# Shaping a nanobody against a bacterial mRNA interferase

The binder covers a patch of loops and neighbouring strands on its target, a bacterial mRNA interferase. This surface mixes hydrophobic side chains, charged groups and backbone atoms available for hydrogen bonding.

Target sequence: MRRGEVWTLRDGGYASKARPVVVVQDESVAEFDSVILCLLTSYDSDGMPTRVKISPSGDNGLFKTSYVMADKIISVDKALLGERIGVLDDEDMELVGRSLAMILGLS

Starting nanobody: DVQLVESGGGLVQPGGSLRLSCAASGRTISDYYMGWFRQAPGKAREFVVAIISDDTTIDAVSLEGRFTISRDNAKNTVYLQINSLRPEDTAVYYCASVHSDEDEVTPSTSNFDYWGQGTLVTVSS

Structure prediction before any mutation:
Amino acid sequence: MRRGEVWTLRDGGYASKARPVVVVQDESVAEFDSVILCLLTSYDSDGMPTRVKISPSGDNGLFKTSYVMADKIISVDKALLGERIGVLDDEDMELVGRSLAMILGLS
Amino acid sequence: DVQLVESGGGLVQPGGSLRLSCAASGRTISDYYMGWFRQAPGKAREFVVAIISDDTTIDAVSLEGRFTISRDNAKNTVYLQINSLRPEDTAVYYCASVHSDEDEVTPSTSNFDYWGQGTLVTVSS
């Protein structure tokens, strides 16, 4: 798994719908059974500084305008990831990185 | 609710091409994300491709772009063009849909609500 990849995550019971997540963990951090992710939502989050707007594309696998939620950082067992559905471009991941630095007090 | 009927499956030679059709009724396909899935014998059903607008498709990462979805809104029909067919493409192909108002849609079986009966594609070895 590499930073910027978009995956499906099953969280909850058998009948739960899969949801999109983005890998925010740096590639140099690869020896753990877990991975650090941000959740994605299609709920309109324009104007929220901790939410990064992503337009749908064939490269990122998103069906509709979505927002990377820098405020929803999670660590999960890699076994909970389903399939890789795409990758965010470098411009989007730069904005994600800035939002993460802001919410974590690193900027 | 939308009803989906696939057609066009059959026996093909390796390297050949095939076009599948999915006729929709009950609702217009313009209100739905339309996609194709497939299920090989003994395997889980897997995503192939979806169309989310006239200009935008979502392709399964693992399938190398040999599968092209298109739609004809006037005929309320979705198509799957399969090129450079390989024996591993042998599967039942399913047309599926989910309403475009749904949140958190991913190209997975759990996110698609309406399914056709499937059409069998066999690629001779």

The structures and effects on binding described here are a computational model's plausible guesses, and none has been measured. Numbering runs sequentially along each chain, without an antibody scheme. Each design adds substitutions to the template, meaning the best design so far. Target residues are always marked as such; all others belong to the binder.

## Design 1

Q: What does I58Y + E104D do to the starting nanobody?

A: The pair is predicted to be tolerated, with no clear gain, so the template stays. In CDR2, Y58 keeps the contact with target G61, reaches target G58 and hydrogen-bonds to the backbone of target I85. In CDR3, the shorter D104 gives up target T41 for target P20 while still holding target S42. Framework V61 loses target I85, and these gains and losses may cancel.

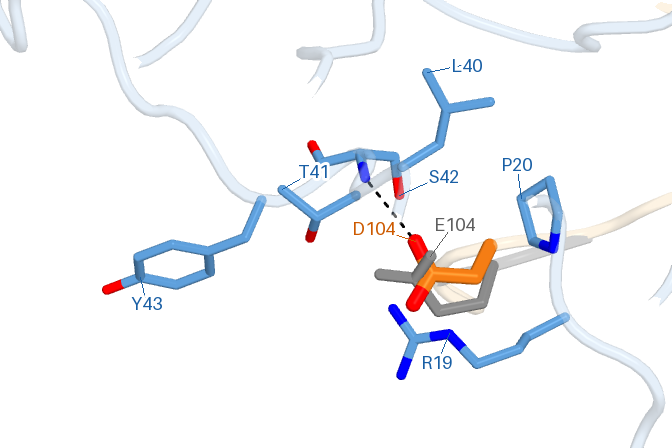
E104D near target P20, T41 and S42, with the old side chain gray, the new one orange and target residues blue. Each close-up shows one of several predicted models, with close polar atoms joined by dashes; the text goes by what most predictions agree on, which may be fewer bonds.

## Design 2

Q: How does D103L + T106M, both in CDR3, fare?

A: It is predicted to be severely damaging, and no reliable binding arrangement emerges. In the template, D103 hydrogen-bonds to target S42, and T106 lies against target T8, R19 and P20. A leucine side chain cannot make that bond, and methionine may be too long for its site; either could be responsible.

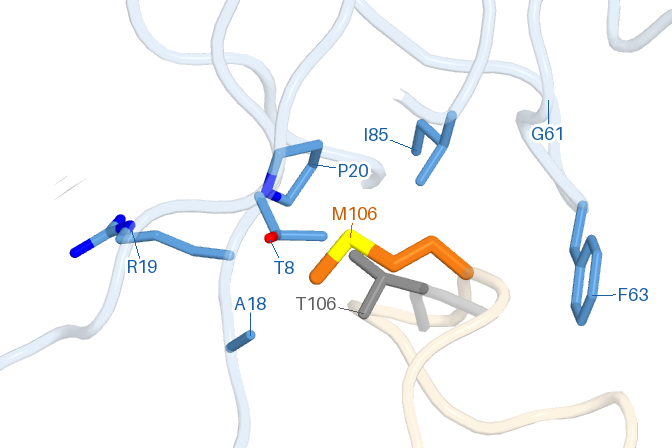
T106M beside target T8, R19 and P20.

## Design 3

Q: What comes of E104D + T109R in CDR3?

A: This combination is predicted to be advantageous and becomes the template. D104 lets go of target T41 and adds a hydrogen bond to target S42, while neighbouring D103 gains a salt bridge with target K64. R109 only grazes target Y14, where threonine had no stable contact. The shorter acid may seat the loop better, though its effect is not isolated.

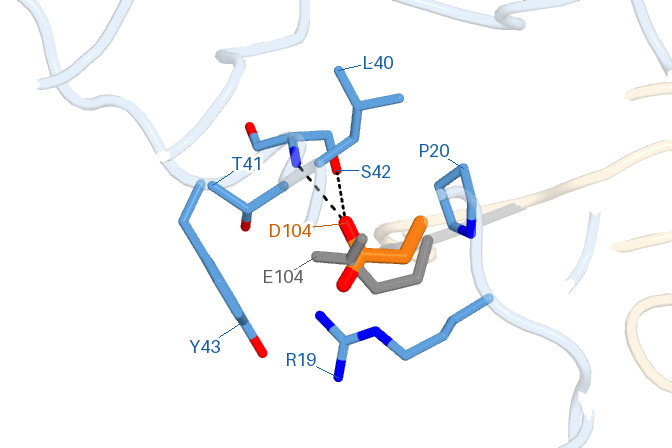
E104D with target T41, S42 and Y43.

## Design 4

Q: What is the effect of I58F alone?

A: The substitution is predicted to be damaging and is dropped. Isoleucine touches target G61 and F63; the larger ring keeps both and extends to target S57, G58 and L62. Elsewhere, Y33 gains target K64 and V61 loses target I85. These contacts do not readily explain the decline.

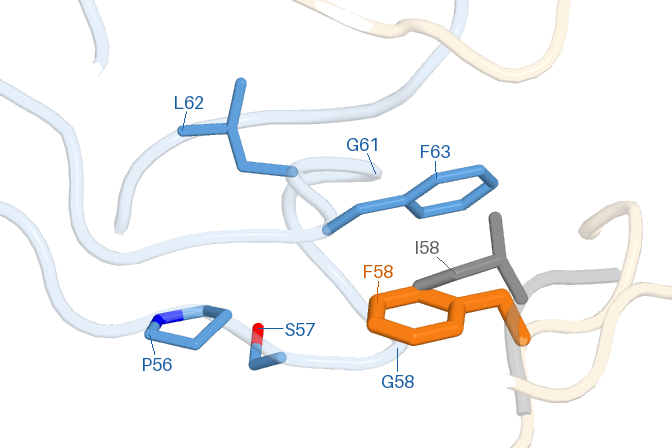
I58F against target S57, G58, G61, L62 and F63.

## Design 5

Q: How does CDR3 respond to S100P + D103E + S110G?

A: Together they are predicted to be highly damaging, leaving the binder's placement uncertain. In the template, S100 makes a backbone hydrogen bond to target K64, D103 engages target S42, Y43 and K64, and S110 meets target K17 and A18. Proline restricts the backbone, glycine loosens it and glutamate moves the charge outward, so any of them might disturb the loop.

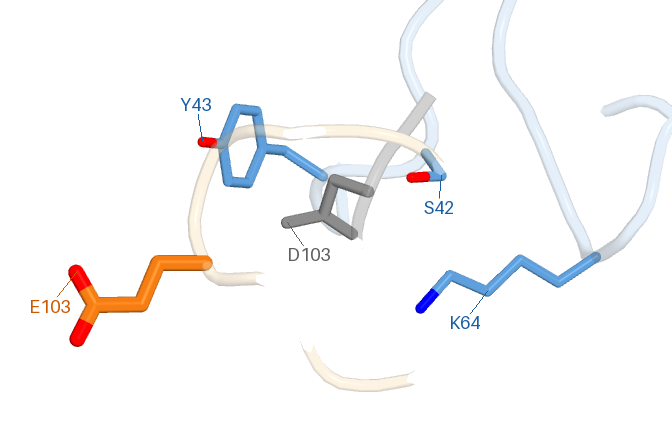
D103E laid onto the template's pose, near target S42, Y43 and K64.

## Design 6

Q: What happens with D104E + D113F in CDR3?

A: The pair is predicted to be damaging and is not kept. E104 regains target T41 and forms a salt bridge with target R19, but D103 loses its bonds to target S42 and K64. Uncharged F113 gives up the salt bridge with target K17 and finds no lasting partner. New contacts from D103 and N111 to that lysine apparently do not compensate.

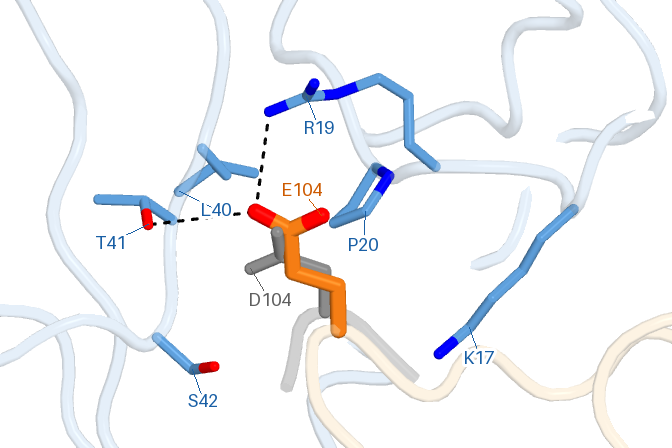
D104E among target R19, T41 and S42.

## Design 7

Q: What does the single CDR3 substitution S108N bring?

A: It is predicted to be advantageous, and the template takes it up. Serine only brushes target A18, whereas the longer, still polar asparagine rests against it. D101 also gains a backbone hydrogen bond to target K64, while I58 loses target F63. The benefit belongs to this substitution and may come from its extra reach or a small adjustment of the loop.

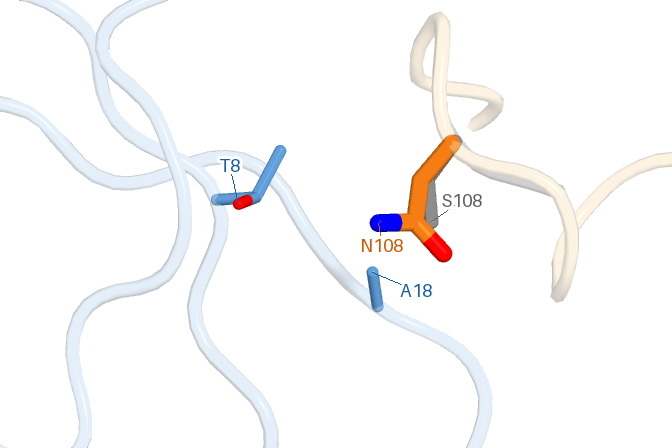
S108N next to target T8 and A18.

## Design 8

Q: What follows from V105M + T106W + P107Y, consecutive in CDR3?

A: The set is predicted to be severely damaging, with no dependable model of the complex. In the template, V105 and P107 lie on target F63, P107 also meets target I85, and T106 sits among target T8, R19, P20 and I85. All three replacements are larger and probably overcrowd this stretch.

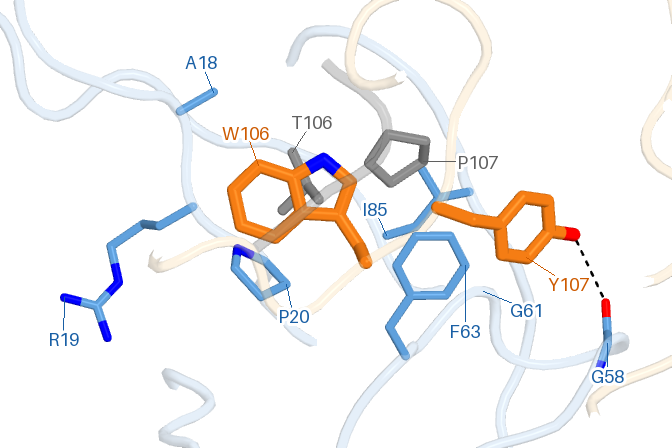
T106W + P107Y with target R19, P20, F63 and I85.

## Design 9

Q: How does I58F + P107N + S110E compare with the template?

A: This trio is predicted to be advantageous and is carried forward. N107 stays against target F63 and adds hydrogen bonds to the backbones of target G61 and I85; unlike proline, asparagine can donate such bonds from both backbone and side chain. Position 58 moves from target G61 to target P56, S57 and F63. E110 loses serine's bond to target A18.

Around them, Y33 gains target K64, and framework F47 and V61 reach target F63 and D59, respectively, while I52, D101 and D103 each give up a contact. Since I58F alone is predicted to be damaging in Design 4, its value may depend on its neighbours, perhaps N107.

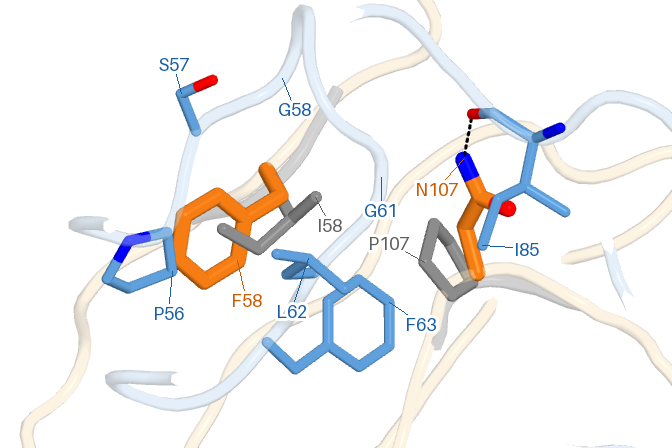
I58F + P107N near target P56, G61, F63 and I85, with the old binder laid onto the new pose.

## Design 10

Q: What results from D55G + N111S?

A: The outcome is predicted to be advantageous, and both substitutions join the template. In CDR3, N111 only skims target K17 and A18, while the smaller serine makes a backbone hydrogen bond to target K17. Position 55 in CDR2 has no stable target contact before or after. The new bond is a plausible cause, but glycine could also help through loop shape or charge removal.

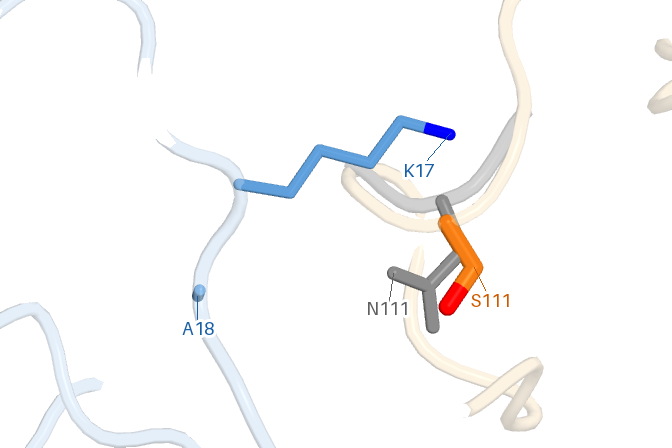
N111S beside target K17 and A18.

## Design 11

Q: What does V105L + N107H + E110Q do in CDR3?

A: It is predicted to be very damaging, and the binder cannot be placed with confidence. The template's V105 and N107 both lean on target F63 and pair with the target backbone, at target F63 and G61 respectively. Bulkier side chains might disrupt that pairing. E110 has only glancing contacts, making it a less likely cause.

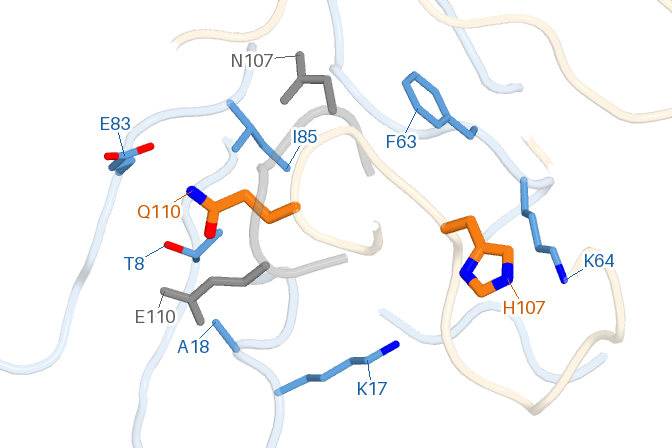
N107H + E110Q laid onto the template's pose, with target K17, A18, F63 and I85.

## Design 12

Q: What difference does F58Y make in CDR2?

A: Tyrosine is predicted to be tolerated, without benefit, so F58 remains. Either ring lies against target P56, S57 and F63. The added hydroxyl finds no hydrogen bond to the target, which suggests that the ring does the work.

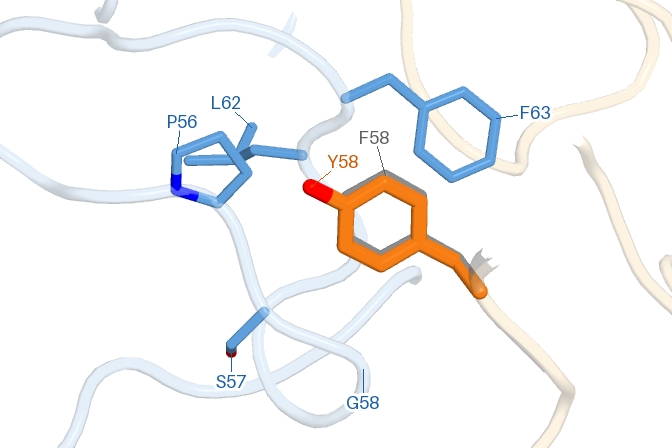
F58Y against target P56, S57 and F63.

## Design 13

Q: How does V105I + F112V in CDR3 turn out?

A: The pair is predicted to be severely damaging and yields no trustworthy complex. Both template residues touch target F63. Isoleucine adds bulk at one position, and valine removes an aromatic ring at the other. Both remain hydrophobic, so shape seems to matter at one or both sites.

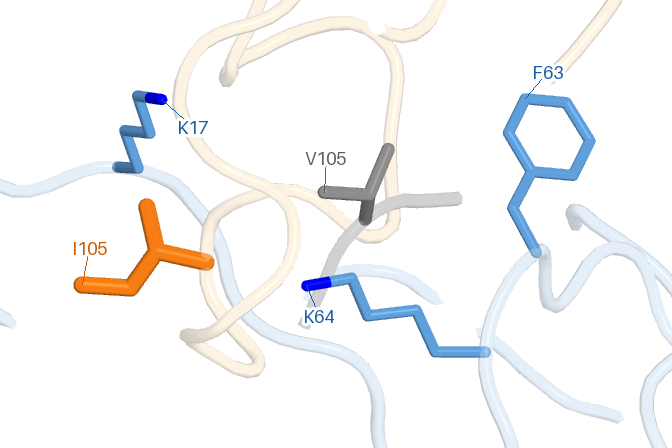
V105I laid onto the template's pose, near target K17, F63 and K64.

## Design 14

Q: What is the effect of T106Y + N107Y + S111E in CDR3?

A: These substitutions are predicted to be highly damaging, with the bound arrangement unresolved. In the template, T106 fits against target P20 and I85, N107 bonds to the backbones of target G61 and I85, and S111 bonds to target K17. Adjacent tyrosines may not fit so close to the target, although the glutamate cannot be ruled out.

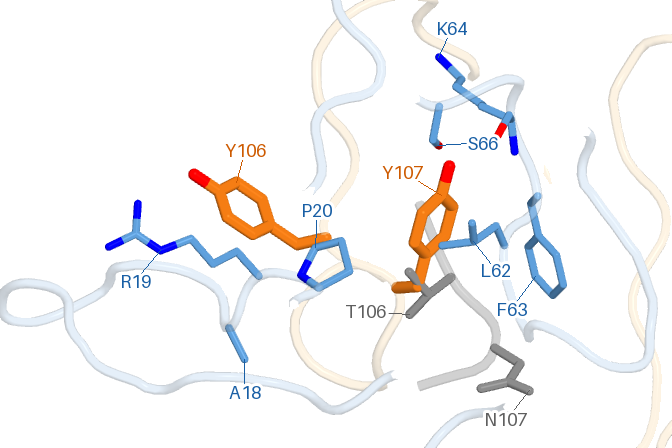
T106Y + N107Y laid onto the template's pose, among target R19, P20, L62 and F63.

## Design 15

Q: What does R109V change in CDR3?

A: It is predicted to be tolerated, about level with the template, which keeps R109. By now the arginine forms a salt bridge with target E83, while valine makes no lasting contact. That bridge appears to contribute little, as is common for charge pairs exposed to water.

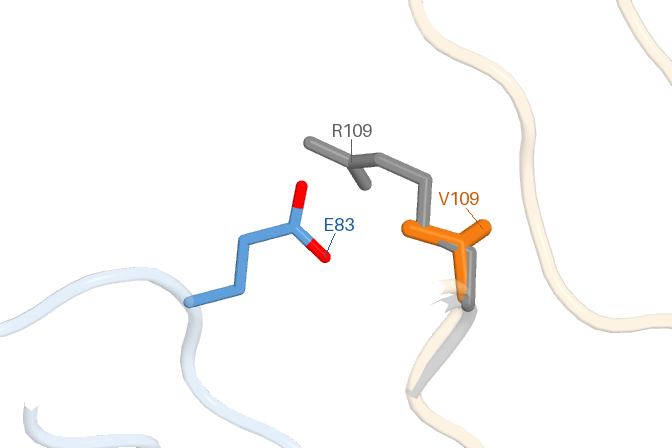
R109V with target E83.

## Design 16

Q: What happens when Y33F + D59T + F112L alters all three CDRs?

A: The result is predicted to be very damaging, and no credible placement is found. In the template, Y33 rests on target F63 and K64, F112 on target F63, and the binder's D59 just brushes target G58. Losing the hydroxyl at 33 or the ring at 112 could unsettle the cluster around target F63, but the effects cannot be separated.

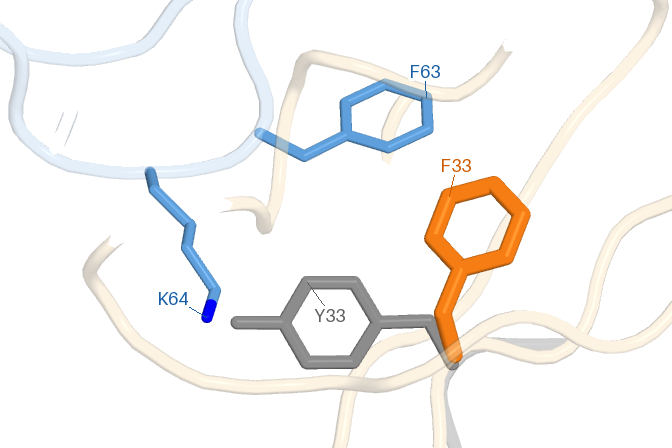
Y33F laid onto the template's pose, beside target F63 and K64.

## Design 17

Q: How does Y33W + F58Q, in CDR1 and CDR2, fare?

A: This pair is predicted to be damaging, so the template stands. W33 keeps target F63 but loses target K64. Q58 trades target P56 for target G58 and hydrogen-bonds to the backbones of target S57 and L62. The new polar bonds seemingly do not make up for the altered aromatic packing.

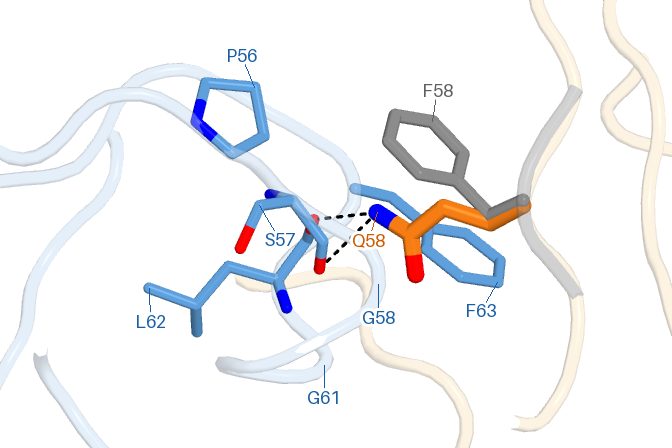
F58Q near target P56, S57, G58 and L62.

## Design 18

Q: What comes of S100R + V105K in CDR3?

A: The combination is predicted to be severely damaging, and the binder shifts on the target. R100 loses the backbone bond to target K64. K105 leaves target F63 for a salt bridge with target D11, lying against target K17 and R19, where like charges may repel. Positions 107, 109 and 110 gain contacts, but F47 loses target F63, F58 loses target P56 and E102 loses its bridge to target K17. A charge probably suits valine's hydrophobic site poorly.

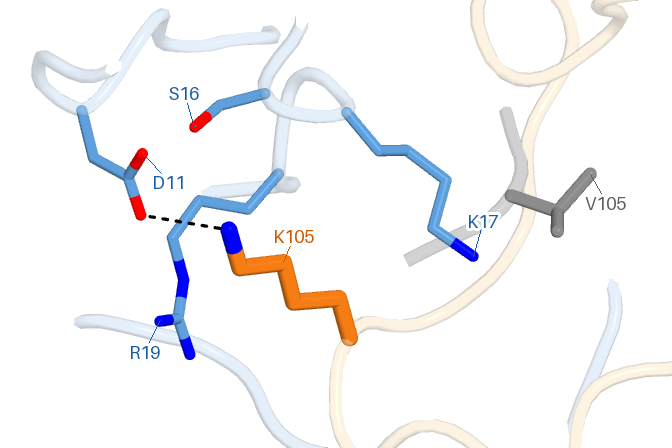
V105K with target D11, K17 and R19, the old binder laid onto the new pose.

## Design 19

Q: What does Y33S + D101H + N107R, in CDR1 and CDR3, produce?

A: It is predicted to be highly damaging, with no reliable bound structure. Serine removes the ring that meets target F63 and K64, and long, charged arginine replaces the asparagine bonded to target G61 and I85. Either seems a likelier cause than the change at D101, which hardly reaches target K64.

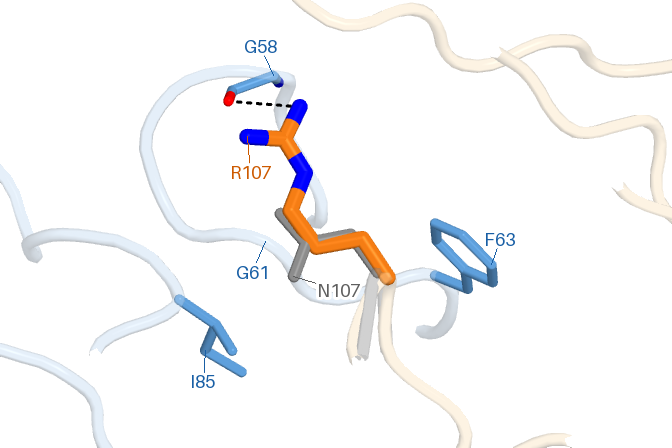
N107R among target G58, G61, F63 and I85.

## The resulting nanobody

The best overall is Design 10, predicted to be a large improvement on the start, with a confidently modelled interface. It carries D55G + I58F + E104D + P107N + S108N + T109R + S110E + N111S.

Final sequence: DVQLVESGGGLVQPGGSLRLSCAASGRTISDYYMGWFRQAPGKAREFVVAIISDGTTFDAVSLEGRFTISRDNAKNTVYLQINSLRPEDTAVYYCASVHSDEDDVTNNRESFDYWGQGTLVTVSS

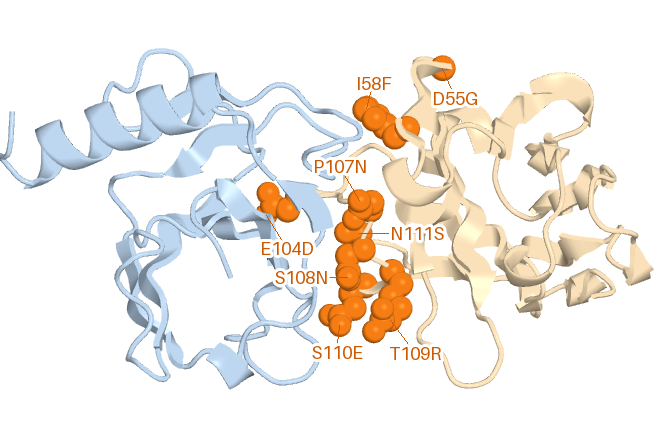
The whole final complex, with the target pale blue, the binder pale orange and side chains that differ from the start as orange spheres.

## What this target wants from a binder

The predictions favor a closely fitted, mostly hydrophobic cluster around target F63, built from Y33, F47, A50, F58, V105 and F112. Position 58 accepts phenylalanine or tyrosine in the final setting, though a ring there is not helpful in every template.

Along CDR3, they favor modest side chains that let the loop hydrogen-bond to the target: D104 at target S42, V105 at target F63, N107 at target G61 and I85, and S111 at target K17. Compact T106 fits against target P20 and I85. N108, the only gain isolated by a single substitution, ends up against target T8 and I85 and bonded to target E83. Acidic E102 and D113 pair with target K17, and backbone bonds from S100 and E102 hold target K64, whereas the R109 salt bridge looks dispensable.

The predictions argue against added bulk or positive charge at positions 105 to 107, and against replacing Y33 or shrinking F112. These warnings all come from combined substitutions, so they mark sensitive regions more firmly than individual residues.